Student: The target is a short chain dehydrogenase from Euzebya.
Target sequence: MTDAVLAGAHVLVVGGTGKIGGAIAGHAVSAGARVTITSRSAEGAAQAAANYDGDVTGIGFDVTDHETVDALLAAGPFDHAVITAADNSFKGLSDITAEELDAIIAVKLKGIMWTARHLRPRMDEKGSMLFISGMLSRRPAGAAPLAAINAAVETLAPALAQEWSPLRVNVVSPEAMGSTGAGSHAGGPGDVAALVTATLANRWINGTVLDIHGG
Starting binder: SPELAPYLAVVAFAEAYAKEDEVNRKVAEKFLESVALYVKRNGPLTDEEARQMRSQFEFAVQLTPR

Structure prediction before any mutation:
């Protein structure tokens, strides 16, 4: 008998319109969850949600817009929340502008922290929260500001797991998609999504950063 | 020049993604600007730096909302 490991769970995917977020939503619904996905565009989120074969709803969410925060909280409660945030400021510290640095901080650091704080009252204590960071935290290759912010996210999860006990809080940290590493499989969003769903479902995974790459 | 081959490979990699859609094109533009600045400051890319930069770029493409 194949069990749906998220059966009956309500899973939120913040930033669920990207390929990684979309793969997570798809794996969660296939595991028996009902899924809410967000993007800043309510229309974009609704359009993306319509593409799933399963119970997926799309809503607009921007942490700086009070109405979208209220709408997100009204969609709860949630058993699990996956929080993604993308900012594409790749410059080294010597070349990054103040505006670009402010954007990384606002989107990845402050955005994740305030989103997590807003969601906390709507989370079932037997559930979990999960952040997506990136192996850039340890392989910066000229993008030191973004790498530092990813590392900050990786520290945040174990700290919140302690502060918000018994709510589980974890990070999944992927390497590049398409890389085989030392193996023979080119990694993709589906591989990340499989680890994320397993992490949401396993009640003995808490306060950790889980790296995913082919070695 | 052989010393530029890793940089040119990074450019070709990002440009291939830029053709797929507007989101990828915008990510590629920001990325290639950063690579050009890095090379200007530090000289030609090593093979390892080029691999790491392609890794950064591809992850960003896969994470960025559509």
């Amino acid at each position: 008998m194949t069990d749906a490991v998220l059966a009956g769970a309500h899973v939120l995917v913040v930033g669920g319109t990207g390929k990684i977020g979309g793969a997570i939503a798809g794996h969660a619904v296939s595991a028996g969850a009902r899924v809410t996905i967000t993007s800043r565009s309510a229309e974009g989120a609704a359009q993306a949600a319509a593409n799933y074969d399963g119970d997926v709803t799309g809503i607009g969410f921007d942490v700086t817009d009070h109405e979208t925060v209220d709408a997100l909280l009204a969609a709860g409660p949630f058993d699990h929340a996956v929080i993604t945030a993308a900012d594409n400021s790749f410059k080294g510290l010597s070349d990054i502008t103040a505006e670009e640095l402010d954007a990384i901080i606002a989107v990845k650091l402050k955005g994740i922290m305030w989103t997590a704080r807003h969601l906390r009252p709507r989370m079932d204590e037997k559930g979990s929260m999960l952040f997506i960071s990136g192996m850039l935290s340890r392989r910066p290759a000229g993008a030191a500001p973004l790498a530092a912010i990813n590392a900050a996210v990786e520290t945040l999860a174990p700290a919140l797991a302690q502060e918000w006990s018994p709510l589980r809080v974890n990070v999944v940290s992927p390497e590049a998609m398409g890389s085989t590493g030392a193996g023979s499989h080119a990694g993709g969003p589906g591989d990340v999504a499989a680890l994320v769903t397993a992490t949401l479902a396993n009640r003995w995974i808490n306060g950790t950063v889980l790296d995913i790459h082919g070695g | 020049s052989p010393e530029l081959a890793p940089y040119l490979a990074v450019v070709a990699f990002a440009e291939a993604y830029a053709k797929e859609d507007e989101v990828n094109r915008k990510v590629a533009e920001k990325f290639l600007e950063s690579v050009a600045l890095y090379v200007k400051r530090n000289g030609p890319l090593t093979d390892e730096e080029a691999r790491q930069m392609r890794s950064q770029f591809e992850f960003a493409v896969q994470l960025t909302p559509r």
Every structure and every effect on binding discussed here comes from computational prediction, not from a laboratory measurement.
The first trial is p.Phe59Tyr. Phe59 sits on the binder's helix 3 and packs against the target's Ile20, Ser133, Gly134 and Pro174. How should this variant be ranked against the running best, which for now is the starting design?

Tutor: Far below it, by prediction. The model finds no dependable placement for the variant, so there are no new contacts to read. Tyr is Phe plus a hydroxyl, and a likely reason is that this extra polar group fits poorly where the ring was closely packed. The running best keeps Phe59.

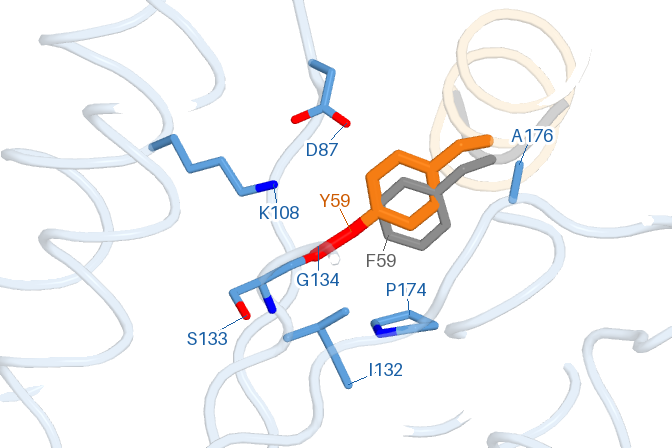
Close-up of p.Phe59Tyr, old side chain gray, new one orange, with the target's Asp87, Lys108, Ile132, Ser133, Gly134, Pro174 and Ala176 in blue. These views use one predicted model apiece and draw its polar contacts as dashes; the text goes by what most predictions agree on, which may be fewer bonds.

Student: Next is p.Phe31Tyr + p.Glu33Trp, both on helix 2. Phe31 packs on the target's Phe90. Glu33 forms a salt bridge with the target's Lys91, though the target's Glu100, of like charge, is also near. If the binder carried both changes, would its binding get stronger?

Tutor: No, it is predicted to weaken greatly. Again the model gives no trustworthy pose. Trp carries no charge, so it cannot replace the salt bridge to Lys91, and that may be part of the cost. The trial cannot say how much belongs to Tyr31. Neither change is carried forward.

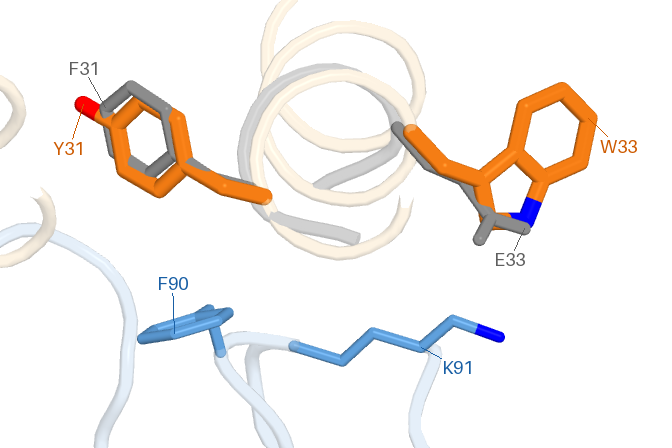
Close-up of p.Phe31Tyr + p.Glu33Trp, with the target's Phe90 and Lys91.

Student: Then p.Lys30Met + p.Phe31Leu, neighbours on helix 2. Lys30 packs on the target's Asn88 and Phe90, and Phe31 on Phe90. What verdict would you give the pair?

Tutor: Unfavourable: predicted binding drops sharply. Yet Met30 still touches Asn88 and Phe90, and Leu31 still touches Phe90. One loss appears elsewhere, the hydrogen bond from the binder's Ser55 side chain to the backbone of the target's Ala176. Leu has no aromatic ring to set against Phe90, which may matter, but the two changes are not separated here. The running best stays as it was.

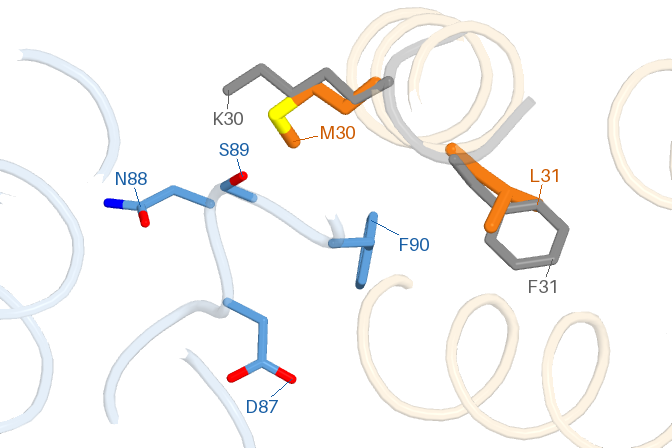
Close-up of p.Lys30Met + p.Phe31Leu, with the target's Asp87, Asn88, Ser89 and Phe90.

Student: Now position 30 alone: p.Lys30Gln. The old Lys30 touches the target's Asn88 and Phe90. Does the variant bind more tightly than the running best?

Tutor: No, binding is predicted to be weaker, by a clear margin. Gln30 still packs on Asn88 but no longer on Phe90. Gln is shorter than Lys and uncharged, and the lost contact with Phe90 probably accounts for some of the drop. Lys30 stays.

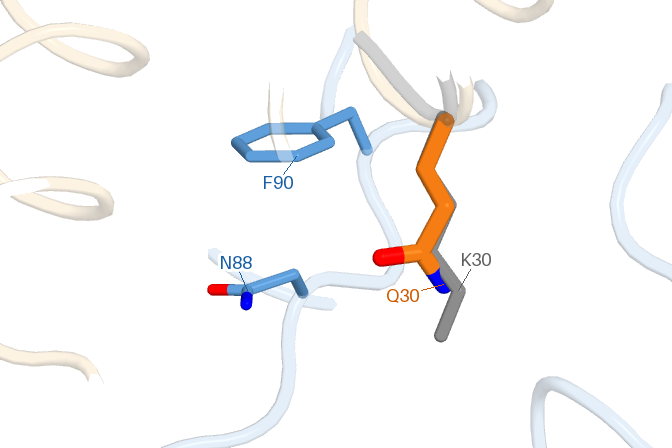
Close-up of p.Lys30Gln, with the target's Asn88 and Phe90.

Student: The next trial joins p.Ser34Ala on helix 2 with p.Met53Arg on helix 3. Ser34 packs on the target's Phe90 and Lys91, Met53 on its Ala141. Do these changes improve binding, or are they a liability?

Tutor: They improve it, according to the prediction, and both enter the running best. Ala34 keeps the contacts with Phe90 and Lys91. Arg53 still packs on Ala141, adds Gly142, and its side chain hydrogen-bonds to the backbone of Ala141. That polar link, which Met cannot make, is a plausible source of the gain, though the trial does not isolate it from Ala34. The binder's Gln56 loses its contact with the target's Leu136.

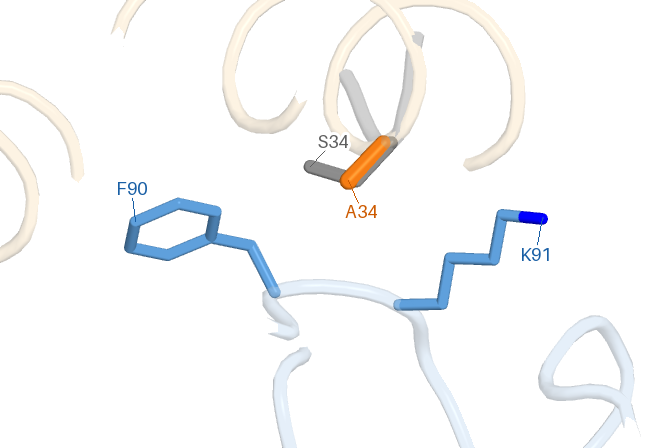
Close-up of p.Ser34Ala, with the target's Phe90 and Lys91.

Student: On that new background comes p.Ala60Gly + p.Pro65Leu. Ala60, on helix 3, packs on the target's Phe90. Pro65, in the loop after it, only grazes the target's Gly15, Thr17, Gly18 and Ala86. Where does the variant rank?

Tutor: Well below the running best, the model predicts, and without a settled pose. Gly lacks the methyl group that Ala60 rests on Phe90 and tends to loosen helices, so it may contribute. Leu65 could equally be at fault. Ala60 and Pro65 both remain.

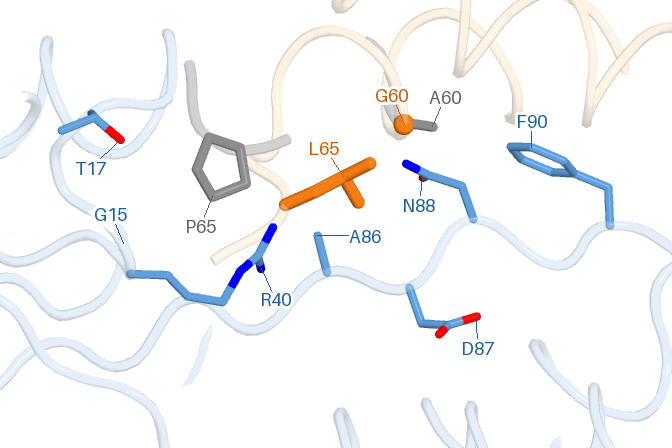
Close-up of p.Ala60Gly + p.Pro65Leu, laid onto the earlier design's pose, with the target's Gly15, Thr17, Arg40, Ala86, Asp87, Asn88 and Phe90.

Student: At the binder's last residue, the change is p.Arg66Leu. Arg66 packs on the target's Thr17 and shares backbone hydrogen bonds with it, while sitting near Lys19, which has the same charge. Would the change strengthen binding?

Tutor: No, it is expected to weaken it, plainly though not drastically. Leu66 keeps one hydrogen bond from its own backbone to Thr17, but the side-chain packing there is gone. Removing a positive charge from beside Lys19 does not make up for this; the lost packing is the likelier influence. Arg66 is retained.

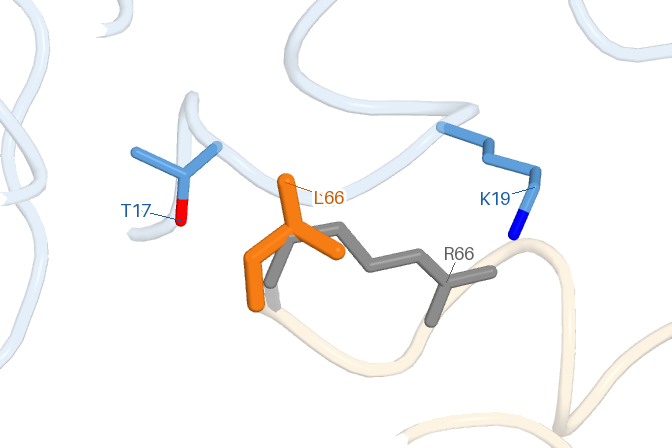
Close-up of p.Arg66Leu, with the target's Thr17 and Lys19.

Student: Back on helix 2, p.Leu37Arg replaces a residue that packs on the target's Lys91 and Asp95. What is the verdict?

Tutor: Unfavourable, with a large predicted loss. Arg37 still reaches both residues, and the binder's Arg53 even gains a hydrogen bond to the backbone of Phe90. But Arg37 now sets a positive charge close to Lys91, and that repulsion is the probable problem. The binder's Gln62 also loses its contact with the target's Pro189. Leu37 stays in place.

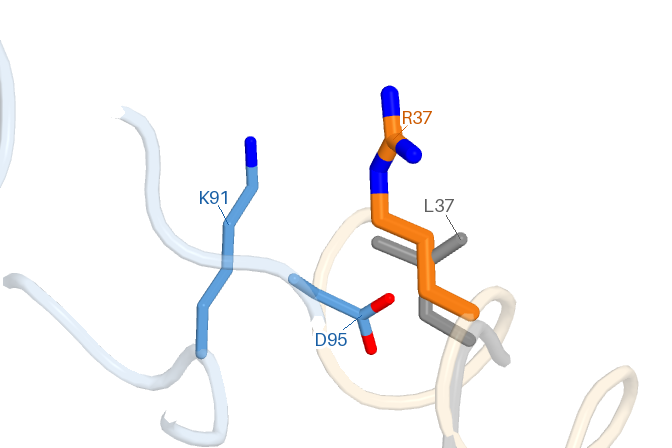
Close-up of p.Leu37Arg, with the target's Lys91 and Asp95.

Student: Next, p.Gln56Asn + p.Arg66His. In the running best Gln56, on helix 3, packs on the target's Phe90, and Arg66 holds Thr17 as before. Does this pair bind more tightly?

Tutor: No; predicted binding is clearly weaker. Asn56 touches Leu136 instead of Phe90. His66 keeps only a hydrogen bond from its backbone to Thr17, without the packing, just as Leu66 did. That shared loss is a reasonable suspect, but Asn56 may contribute too. The binder's Tyr38 and Arg53 also lose contact with Gly142. Neither change is kept.

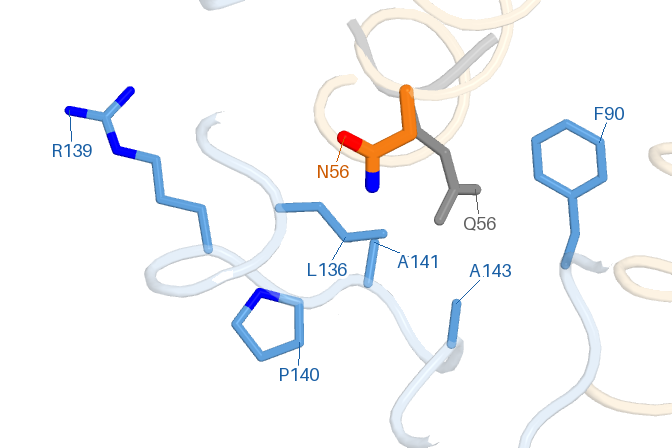
Close-up of p.Gln56Asn, with the target's Phe90, Leu136, Arg139, Pro140, Ala141 and Ala143.

Student: Now p.Ala34Lys + p.Glu58Gln. Ala34 packs on the target's Phe90 and Lys91; Glu58, on helix 3, packs on its Met177. Improvement or liability?

Tutor: A serious liability, by prediction, and the pose is too uncertain to read. Lys34 would bring a positive charge towards Lys91, which could well hurt. The part played by Gln58 cannot be separated out. Ala34 and Glu58 stay.

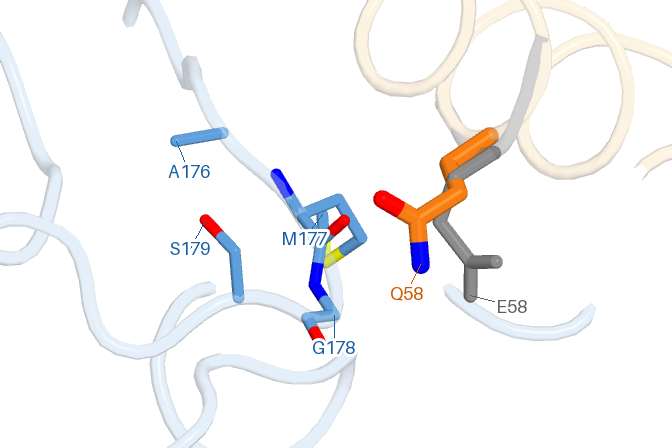
Close-up of p.Glu58Gln, laid onto the earlier design's pose, with the target's Ala176, Met177, Gly178 and Ser179.

Student: Position 37 returns in p.Leu37Val + p.Arg51Met. Leu37 packs on the target's Lys91 and Asp95, while Arg51, on helix 3, has no steady target contact. How does the variant rank?

Tutor: Far below the running best in the predictions. Val37 keeps Asp95 but loses Lys91, and Met51 gains nothing steady. Val is shorter than Leu, which may explain the missing contact. Elsewhere, contacts from the binder's Tyr38, Ser55 and Gln62 disappear, while Arg53 gains a hydrogen bond to the backbone of Phe90. With two changes made together, the blame stays shared, and the running best is unaltered.

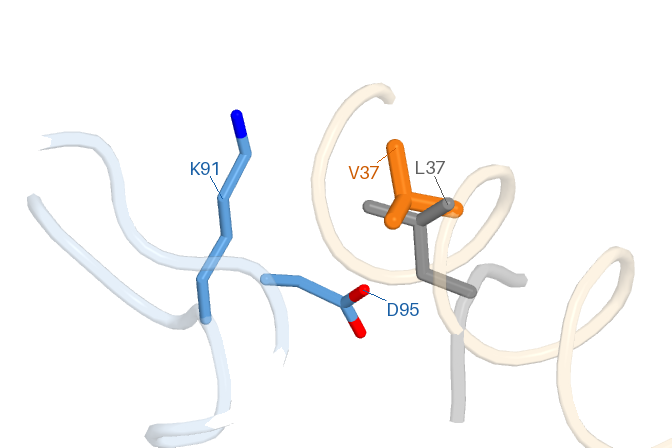
Close-up of p.Leu37Val, with the target's Lys91 and Asp95.

Student: The next trial is p.Phe31Leu + p.Leu63Phe. Phe31 packs on the target's Phe90; Leu63, on helix 3, packs on its Ile20, Thr84 and Ala86. Would binding get stronger?

Tutor: No, a clear weakening is predicted. Leu31 still meets Phe90, and Phe63 trades Ala86 for Ile132. Arg53 and Gln56 gain hydrogen bonds to the target's backbone, but Ser55 loses one, and Glu58 and Gln62 each lose a packing contact. The bulkier Phe63 may sit less comfortably, or the lost ring at 31 may matter; the trial cannot tell. Both original residues stay.

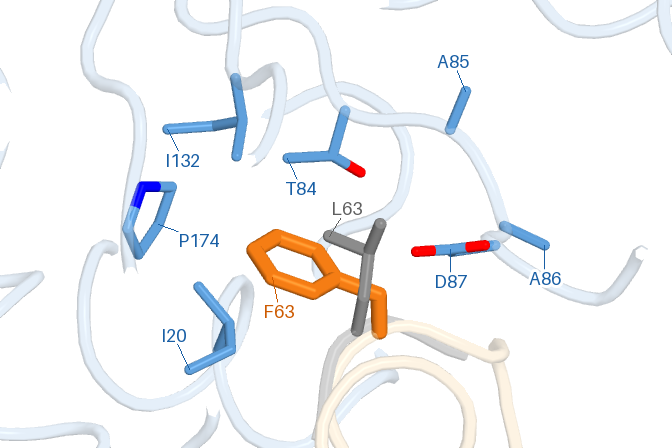
Close-up of p.Leu63Phe, with the target's Ile20, Thr84, Ala85, Ala86, Asp87, Ile132 and Pro174.

Student: Then a single change on helix 2, p.Tyr38His, where Tyr38 packs on the target's Gly142. What verdict does it get?

Tutor: Neutral: predicted binding is about flat. His38 leaves Gly142 and has only a marginal contact with Asp95, while Arg53 gains a hydrogen bond to the backbone of Phe90. Perhaps that offsets the lost packing. With no advantage shown, the running best keeps Tyr38.

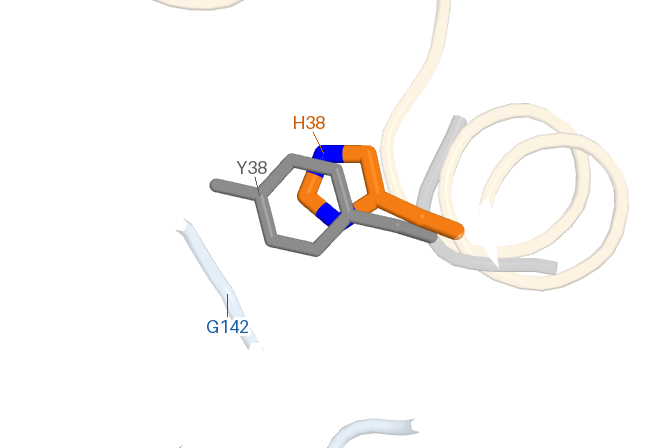
Close-up of p.Tyr38His, with the target's Gly142.

Student: Now p.Val27Ile + p.Gln62Trp. Val27, on helix 2, packs on the target's Asn88 and Phe90. Gln62, on helix 3, packs on Lys19, Ile20 and Pro189 and shares backbone hydrogen bonds with the first two. Does this variant bind more tightly?

Tutor: Yes, it is predicted to, and both changes join the running best. Ile27 keeps the same two neighbours. Trp62 keeps the backbone hydrogen bonds and now packs on Ile20, Ala176, Gly187, Gly188 and Pro189. Its broad aromatic surface probably helps by covering more of the target, though this trial alone does not split the credit. Nearby, the binder's Glu58 shifts from Met177 to Ala176 and its side chain hydrogen-bonds to the backbone of Gly178, while Arg51 now packs on Met177.

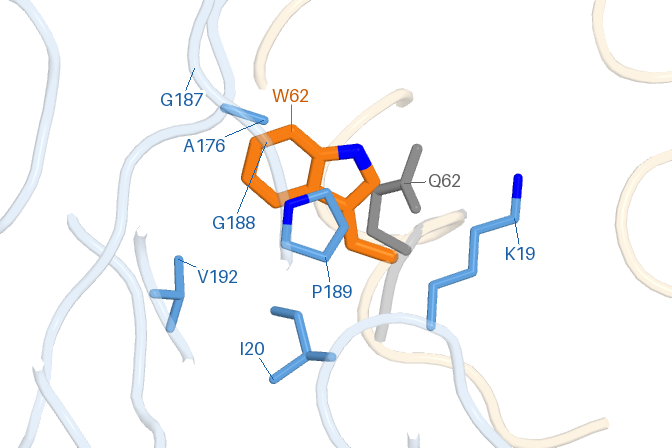
Close-up of p.Gln62Trp, with the target's Lys19, Ile20, Ala176, Gly187, Gly188, Pro189 and Val192.

Student: Next comes p.Arg53Met + p.Glu58Lys, both on helix 3. Arg53 hydrogen-bonds to the backbone of the target's Ala141 and packs on Gly142; Glu58 has the new contacts you just described. Do the changes help or hurt?

Tutor: They hurt badly, in the model's estimate, and no reliable pose emerges. Met53 cannot supply Arg53's hydrogen bond, a likely part of the loss. Still, the starting design carried Met53 and had a readable interface, so Lys58, with its reversed charge, is also under suspicion. Arg53 and Glu58 remain.

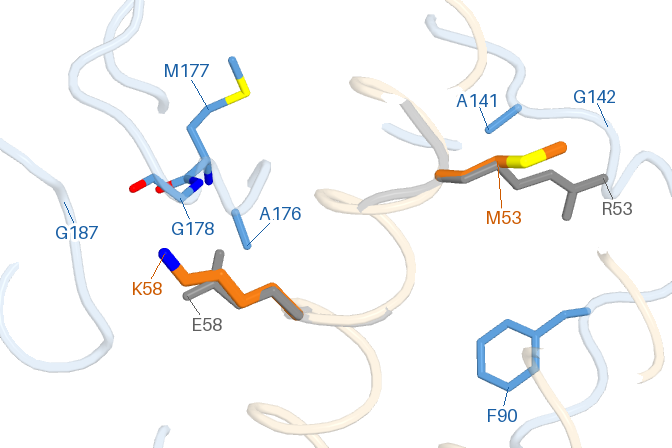
Close-up of p.Arg53Met + p.Glu58Lys, laid onto the earlier design's pose, with the target's Phe90, Ala141, Gly142, Ala176, Met177, Gly178 and Gly187.

Student: Now something away from the interface: p.Ala9Glu on helix 1, where Ala9 has no steady contact with the target. How should it rank?

Tutor: Above the running best, by prediction, so Glu9 is carried forward. Glu9 touches nothing on the target either. Elsewhere, the binder's Ser55 packs on Met177 and its side chain hydrogen-bonds to that residue's backbone, while Glu58 loses its hydrogen bond to Gly178. These contacts do not explain how a change at position 9 helps.

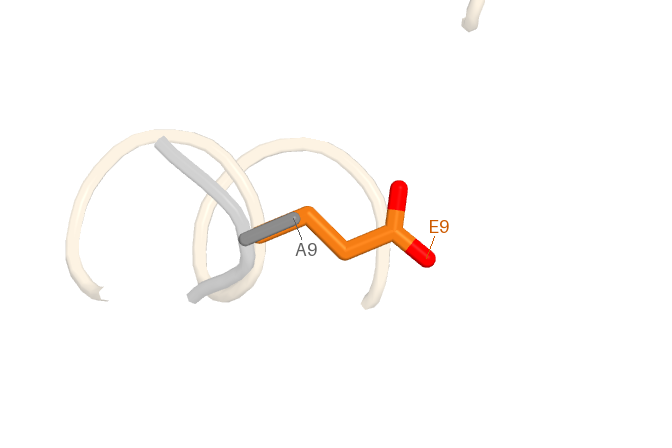
Close-up of p.Ala9Glu, with no target residue close enough to be drawn.

Student: Then p.Ile27Val, which puts the original residue back at position 27. Ile27 packs on the target's Asn88 and Phe90. Would this strengthen binding?

Tutor: No, binding is predicted to stay about the same. Val27 touches the same two residues, and the side chains differ by only one carbon. This also suggests that Trp62, rather than Ile27, brought most of the earlier gain. The running best keeps Ile27.

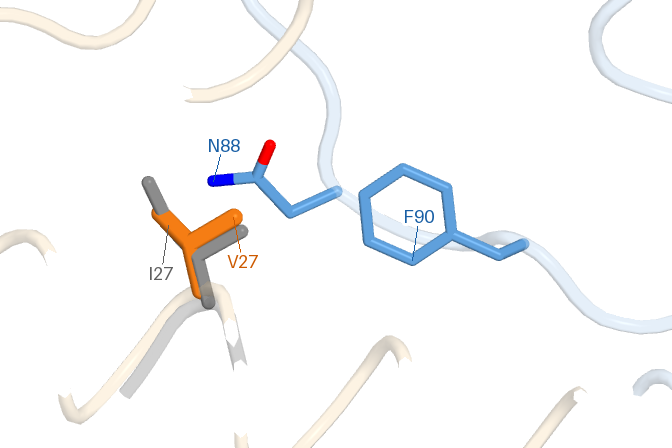
Close-up of p.Ile27Val, with the target's Asn88 and Phe90.

Student: And p.Glu33Lys, on its own? Glu33 still has its salt bridge with the target's Lys91. What is the verdict?

Tutor: Unfavourable, with a clear predicted drop. Lys33 faces Lys91 with a like charge, so an attraction has probably become a repulsion. Contacts from the binder's Lys30 to Asn88 and Arg41 to Asp95 also go, as does Ser55's hydrogen bond to Met177, while Gln56 gains packing on Ala141. Glu33 stays.

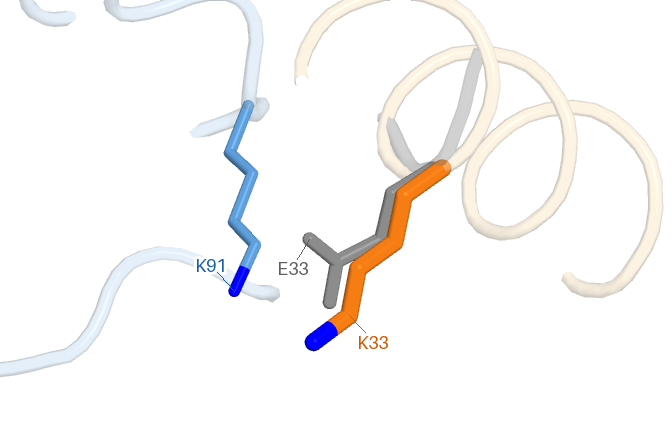
Close-up of p.Glu33Lys, with the target's Lys91.

Student: So which design stands at the end?

Tutor: The one carrying p.Ala9Glu, p.Val27Ile, p.Ser34Ala, p.Met53Arg and p.Gln62Trp, predicted to bind far better than the start.
Final binder: SPELAPYLEVVAFAEAYAKEDEVNRKIAEKFLEAVALYVKRNGPLTDEEARQRRSQFEFAVWLTPR

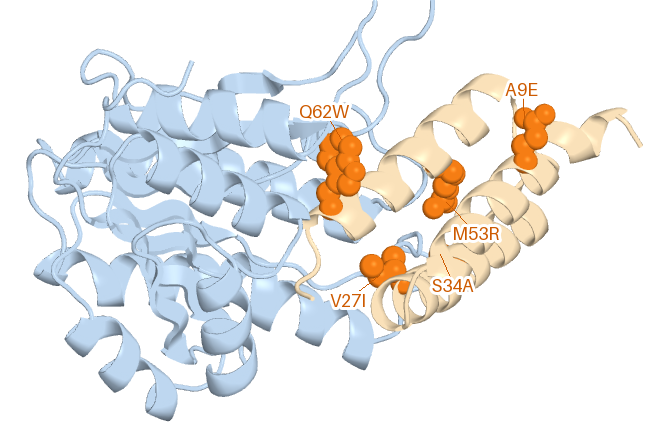
The whole final complex, target pale blue and binder pale orange, with the side chains that differ from the start as orange spheres.

Student: What does this target want from a binder?

Tutor: The predictions favor two helices with different jobs. On helix 2, position 33 wants an acid to pair with the target's Lys91, and Leu suits position 37. Avoid adding positive charge here: Lys33 and Arg37 each fail alone, and Lys34 fails alongside another change. A small Ala fits at 34. Lys30 is worth keeping beside Asn88 and Phe90, and so, more tentatively, is Phe31, whose replacements were only tried in company. Position 27 accepts Val or Ile, and 38 tolerates Tyr or His.

On helix 3, keep Phe59 in its pocket, since even an added hydroxyl is predicted to be costly. A broad aromatic at 62 suits the surface around Ile20 and Pro189. Arg at 53 can reach the target's backbone at Ala141, though its benefit was never isolated. Glu58, Ala60 and Leu63 are best left alone, with the same caution. At the end of the chain, Arg66 should keep its packing on Thr17. The gain from Glu9 remains unexplained, so it is a result to note rather than a rule to copy.